Designing a nanobody against a mannose receptor 1-like protein

A helix tryptophan, offering a broad aromatic face and a backbone available for hydrogen bonding, was the landmark of this site. It belonged to a macrophage mannose receptor 1-like protein from Acanthomorphata, represented here by what may be a single domain. All structures and outcomes below were computer predictions, and none was measured.

Target sequence: MNLMGENTKQDWLYFNNTFYLMSSTMKSWKDSREDCLQRNADLVVINSREEQDFIMRWHIESWIGLSIRGTEGNWEWVDGTSITLSYWEVGEPNRYKQEEDCVEVGNNNWADVSCNDLNLWICEKKASPTAPIEAVGP

Starting nanobody: QVQLQESGGGLVQPGGSLRLSCAASGSIASMRSNGWYRQPPGKQREWVATIYRDGSIKYADSVKGRFAISRDNAKNTVYLQMNDLKPEDTAVYYCNALTNTELSWGQGTQVTVSS

A model of the two together, with the target as the first chain:
């Protein structure tokens, strides 16, 4: 095991004590989350303007860890918290067809889309407290 | 699987110009987007520009007004015209392609801007 942990030779990017991975294939929201969980990560939870700005620098449509749960129609992050900060694109969320909706980041902030659509996704996991930061590339 | 090959990098003086090409092995007309990214020495990869299937374009603030992304669907090639180059533009430049099923990256081409 290297000092940077298991992620230093993959396309994980570092920001503010957190590692982020953009997928190279597309899956539904649920299957995307499963992939992140298998990597000891989860779909990204956006907790700040700074994190939103970092994620948007990818400029690629991608799942984030936000979806509607249950019959109450409440937006919930994958960590079980409700949204407090939001970055919806103008006119979003539109709740197309009143089905369970999932959230992507894209060209212009957040949009809700069908959870069965195929998309790239972003995983996140916390860095080890003392692990050195190394650049990773494509 | 789409394969991408960048070309056109090199050494140029500040204020100079370069044109990068990204040749794709498949049709770019059907791709969702094509982008350019760069990795400066000792730094993480950063976004430069994206052109979408509908022809809309976005640029990073640091290159806006100096760089222009374009594509030629008949040649399956995406271009990055870089004008008024500055030393901070020194980086390995990568193109990518987002299809309906995957995101593919090229191998990279070195751009060095030095006096």
């Amino acid at each position: 095991m290297n000092l940077m942990g298991e992620n230093t030779k993959q396309d994980w990017l570092y920001f503010n004590n957190t590692f982020y991975l953009m997928s190279s294939t597309m899956k539904s929201w649920k299957d995307s989350r499963e992939d992140c969980l298998q990597r000891n990560a989860d779909l990204v939870v956006i907790n700040s303007r700074e994190e939103q700005d970092f994620i948007m620098r990818w400029h690629i449509e991608s799942w984030i860890g936000l979806s509607i749960r249950g019959t109450e129609g409440n937006w919930e992050w994958v960590d079980g918290t409700s949204i407090t900060l939001s970055y919806w694109e103008v006119g979003e969320p539109n709740r197309y067809k009143q089905e369970e909706d999932c959230v992507e980041v894209g060209n212009n902030n957040w949009a809700d889309v069908s959870c069965n659509d195929l998309n790239l996704w972003i995983c996140e996991k916390k860095a080890s407290p003392t692990a050195p930061i190394e650049a990773v590339g494509p | 699987q789409v394969q991408l090959q960048e070309s056109g990098g090199g050494l140029v003086q500040p204020g100079g110009s370069l044109r990068l090409s990204c040749a794709a092995s498949g049709s770019i007309a059907s791709m969702r987007s094509n982008g350019w990214y760069r990795q400066p020495p000792g730094k993480q990869r950063e976004w430069v520009a994206t052109i979408y299937r509908d022809g809309s374009i976005k640029y990073a603030d640091s290159v806006k007004g100096r760089f222009a992304i374009s594509r030629d669907n008949a040649k399956n090639t995406v271009y990055l015209q870089m004008n008024d180059l500055k030393p901070e533009d020194t980086a390995v430049y990568y193109c990518n392609a987002l299809t309906n099923t995957e995101l593919s990256w090229g191998q990279g081409t070195q751009v060095t801007v030095s006096s």

Numbering ran sequentially along each chain, without an antibody scheme. The nanobody's framework met that tryptophan, target W58, through Y37 and W105, while its CDR3 loop lay against target S24, M26, I60 and L120. Each variant carried swaps in the binder and was compared with the incumbent, the best design so far.

Variant 1. L103Y replaced a CDR3 leucine that packed against target S24, I60 and L120 and formed a backbone-to-backbone hydrogen bond with S24. Computed binding went down sharply. No reliable pose emerged, which suggested that a rigid phenol ring fitted poorly in the leucine's place.

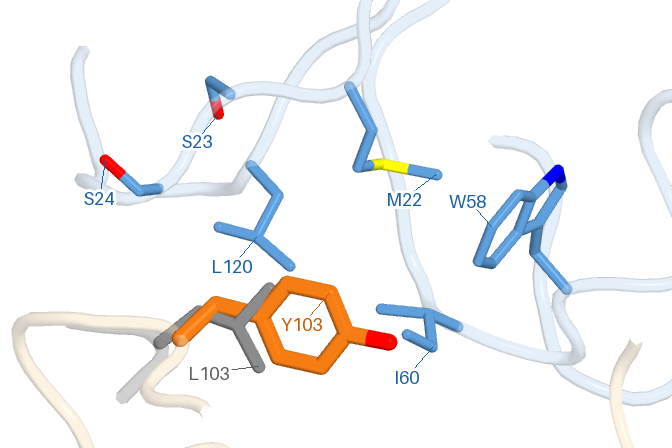
L103Y is shown near target S24, I60 and L120, with the old side chain gray, the new one orange and target residues blue. In every panel, a dashed line is a polar contact in that particular model; only those that persist from model to model count as bonds in the text.

Variant 2. L103F put phenylalanine in place of the same leucine, beside target I60 and L120. It scored below the incumbent, again without a dependable pose. Since phenylalanine lacks tyrosine's hydroxyl, the ring itself was probably part of the difficulty.

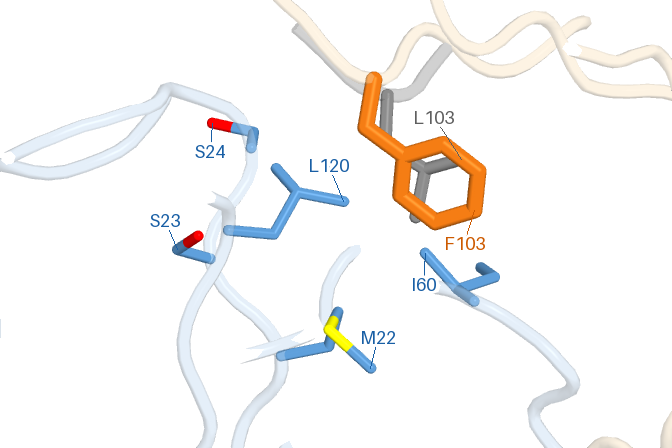
L103F is shown with target S24, I60 and L120.

Variant 3. R32G and L103M changed that leucine along with a CDR1 arginine, which touched target M26 and formed a salt bridge with E61. Predicted binding was essentially unchanged, and the starting design stayed. G32 made no lasting contact, while M103 kept the bond to target S24 and the packing against I60 and L120. A flexible methionine seemed acceptable and the salt bridge dispensable, although opposing effects could have cancelled.

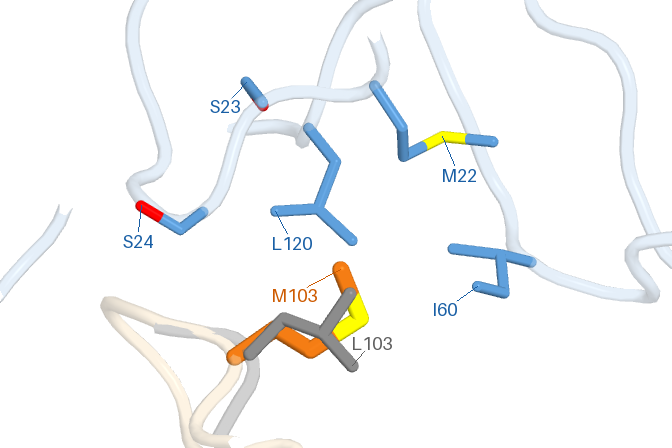
L103M is shown with target S24, I60 and L120.

Variant 4. N96T altered a residue at the base of CDR3 that only grazed target I60. The variant was more likely to bind, by the model, and became the incumbent. T96 had no persistent target contact, but framework R45 gained a salt bridge with target D11. Threonine favors extended backbones and may have steadied the loop, though the contacts did not establish the cause.

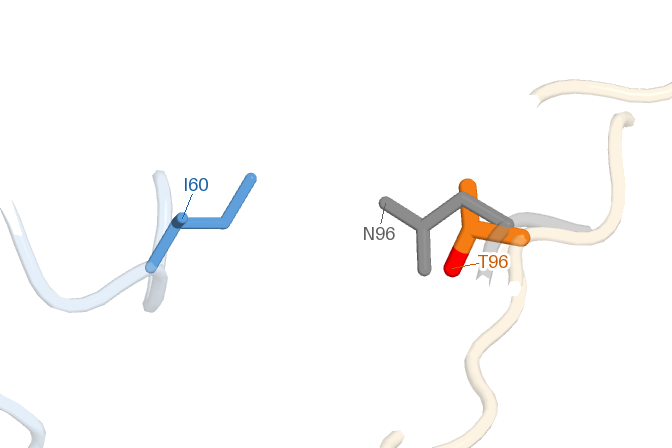
N96T is shown with target I60.

Variant 5. Y52R and L103F replaced a CDR2 tyrosine, which packed against and hydrogen-bonded to target N107, and the leucine beside target I60 and L120. Computed binding went down. R52 traded N107 for a salt bridge with target E61, F103 kept the backbone bond and packed against S24, I60 and L120, and binder L98 reached I60. Phenylalanine had already fared poorly alone, so the arginine's effect remained uncertain.

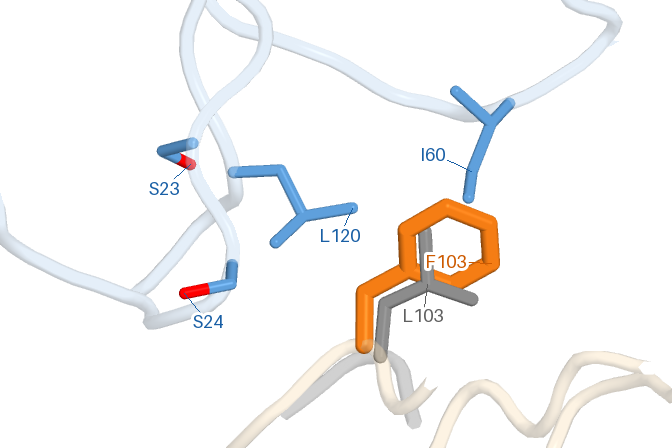
L103F is shown with target S23, S24, I60 and L120.

Variant 6. E102H and L103Y changed the same leucine and its neighbor, a glutamate that brushed target S24, T25 and M26. The pair scored far below the incumbent. H102 packed against target T25, Y103 against S24, I60 and L120, and L98 against I60, but the pose shifted and binder W105 lost target W58. Accommodating the rings may have pulled the framework out of position.

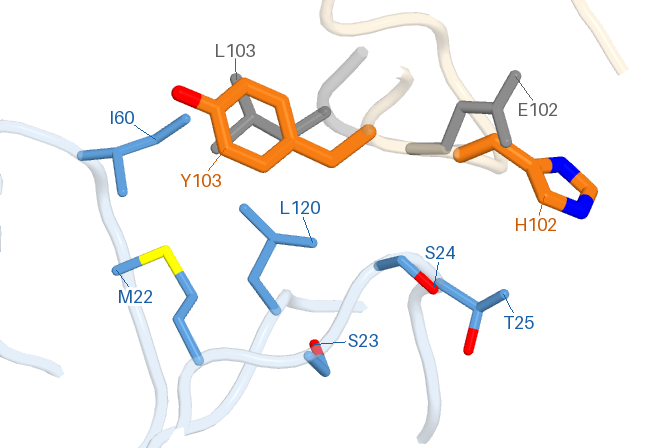
E102H and L103Y are shown with target S24, T25, I60 and L120.

Variant 7. T99L replaced a CDR3 threonine that lay in marginal contact with target M26. The swap was expected to reduce affinity greatly, and it yielded no trustworthy pose. So faint a contact could hardly explain the loss; threonine may instead have supported the loop's shape.

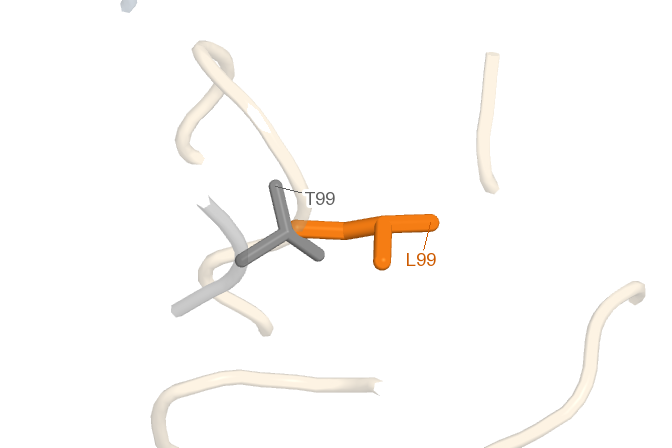
T99L is shown with no target residue close enough to be drawn.

Variant 8. Y52W enlarged the CDR2 ring that rested on target N107 and hydrogen-bonded to it. Predicted binding was reduced. W52 still packed there but lost the bond, and binder R45 and W105 lost their contacts with target D11 and W58, respectively. Tyrosine's size and hydroxyl probably suited this polar spot better.

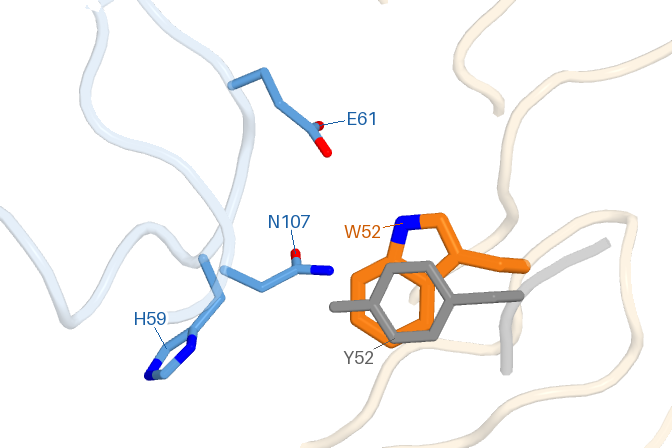
Y52W is shown with target H59, E61 and N107.

Variant 9. L98F changed a CDR3 leucine that, in the incumbent, only lightly touched target M26 and L120. By the model, this variant was less likely to bind. F98 packed against target M26, I60 and L120, so the added contact did not account for the result. The ring may have strained the surrounding loop.

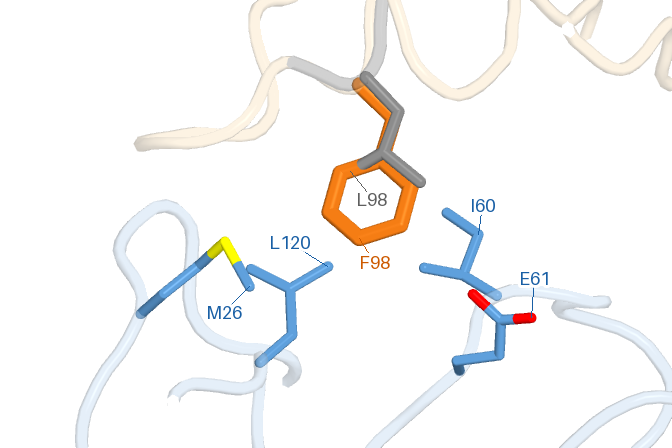
L98F is shown with target M26, I60, E61 and L120.

Variant 10. R32H and T101Y replaced the arginine paired with target E61 and a CDR3 threonine whose backbone bonded to that of target M26. Together they scored below the incumbent. H32 had no stable contact, and Y101 kept the backbone bond without adding packing. Either swap could have been responsible.

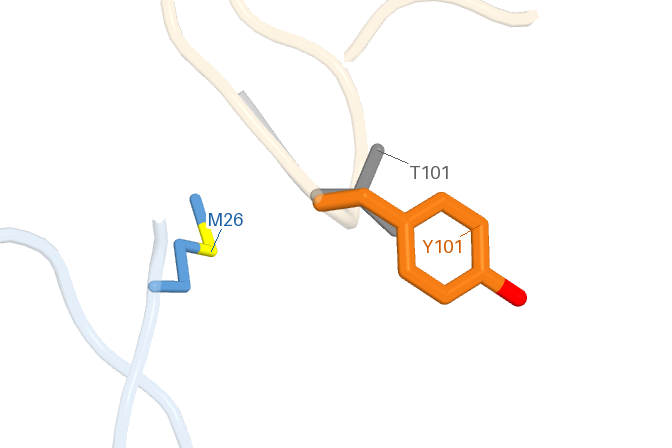
T101Y is shown with target M26.

Variant 11. A29S added a hydroxyl to a CDR1 alanine with no regular target contact. Computed binding held about level, and the swap was not kept. S29 likewise stayed clear of the target. Binder R45 lost its salt bridge with target D11, which implied that this bridge was a doubtful explanation for variant 4.

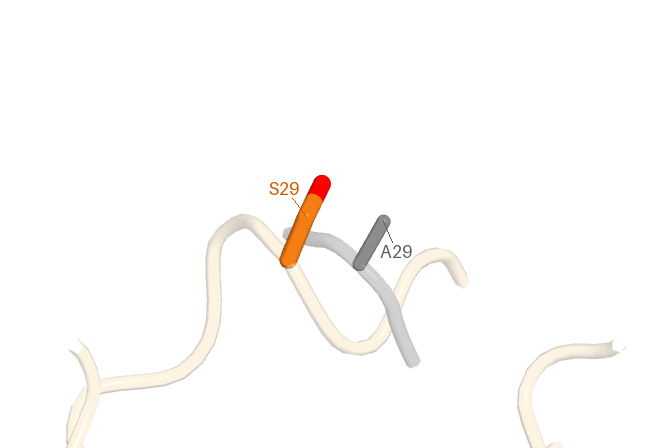
A29S is shown with no target residue near enough to be drawn.

Variant 12. T99Q and L103G changed the threonine skimming target M26 and the leucine against I60 and L120. Predicted binding was greatly reduced, and no credible pose was found. Glycine removes a side chain and loosens the backbone, while position 99 had already proved sensitive, so either swap might have unsettled CDR3.

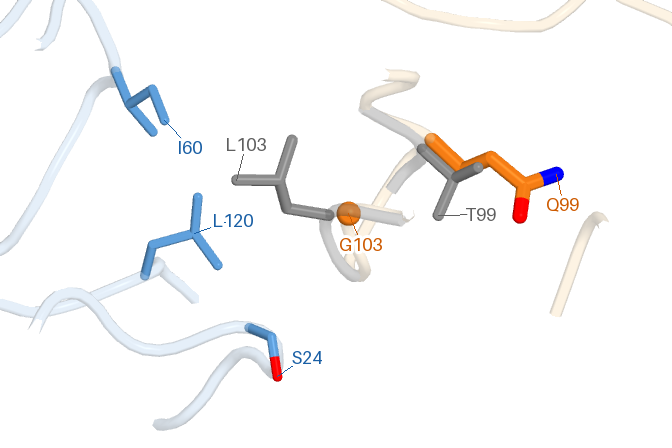
T99Q and L103G are shown laid onto the earlier design's pose, with target S24, I60 and L120.

Variant 13. R32Q removed the positive charge that paired with target E61. Predicted binding was about the same, so the incumbent remained. Q32 formed no consistent contact. Made alone, this swap indicated that the salt bridge contributed little, perhaps because water competes well for exposed charges.

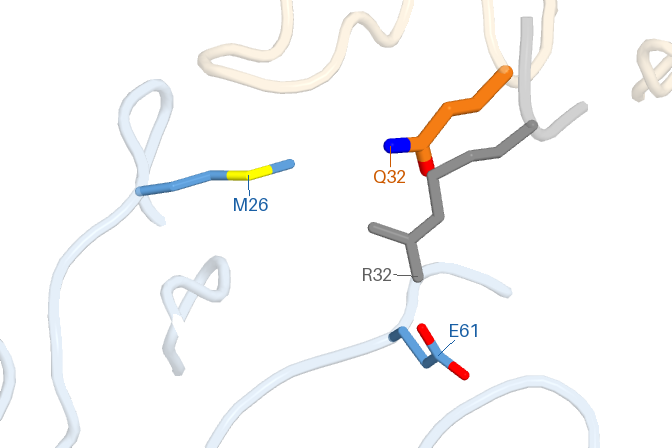
R32Q is shown with target M26 and E61.

Variant 14. N100D and L103N replaced an asparagine at the fringe of target M26 and the leucine against I60 and L120. Computed binding went up, and both swaps were carried forward. D100 still only grazed M26, while N103 kept the backbone bond to S24 and packed against L120. Position 103 apparently tolerated a polar side chain of roughly leucine's size, but the contacts did not explain the gain, and neither swap could be credited alone.

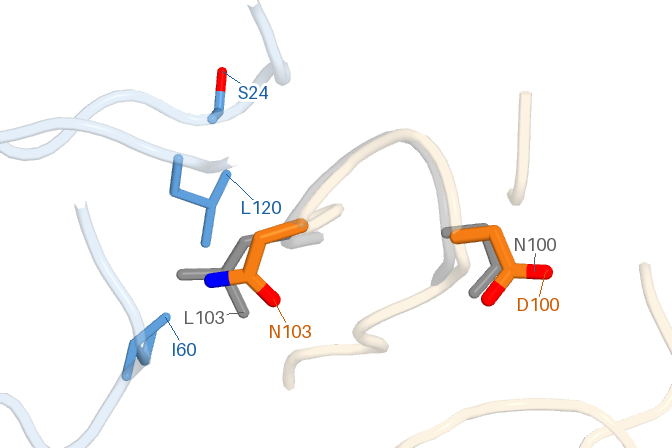
N100D and L103N are shown with target S24, I60 and L120.

Variant 15. K58E reversed the charge of a CDR2 lysine, which in the incumbent packed against target H59. The swap was expected to enhance affinity and was adopted. Binder E58 retained the packing and added a hydrogen bond to H59. A carboxylate can accept a bond from a histidine ring NH, which probably made it a better partner than lysine.

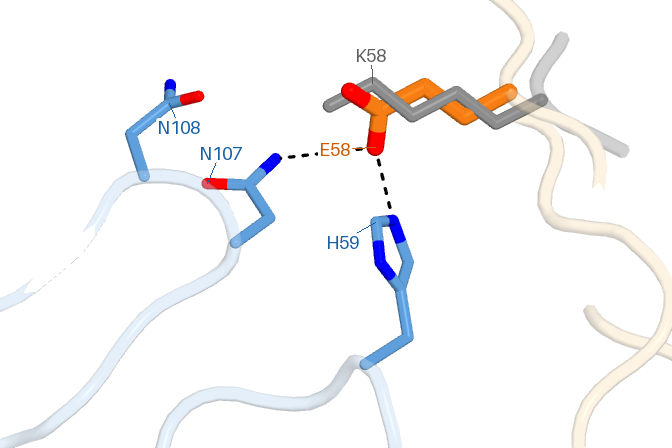
K58E is shown with target H59, N107 and N108.

The best design overall carried K58E, N96T, N100D and L103N. It scored far above the start, with a confidently predicted interface.

Final nanobody: QVQLQESGGGLVQPGGSLRLSCAASGSIASMRSNGWYRQPPGKQREWVATIYRDGSIEYADSVKGRFAISRDNAKNTVYLQMNDLKPEDTAVYYCTALTDTENSWGQGTQVTVSS

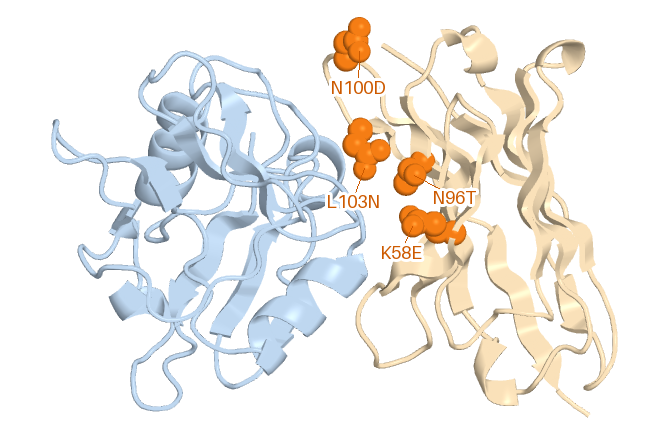
The whole final complex is shown with the target pale blue, the binder pale orange and side chains differing from the start as orange spheres.

Taken together, the predictions favored a binder that used both framework and loops. Binder Y37, R45 and W105 surrounded target W58, W47 met H59, and Q44 lay against L13 and Y14, although none of these binder positions was varied. In CDR2, the preferred side chains were glutamate at 58, bonding to target H59, and tyrosine at 52, bonding to H59 and N107.

In CDR3, the favored design used backbone bonds from binder 101 and 103 to target M26 and S24, with medium-sized side chains against I60 and L120: leucine at 98 and asparagine at 103, the latter accompanied by D100. Threonine was preferred at 96 and 99 despite little direct contact, whereas the charge at 32 appeared optional. The predictions argued against aromatic rings at 98 or 103, tryptophan at 52, replacing T99, and assuming that more contact meant a better design.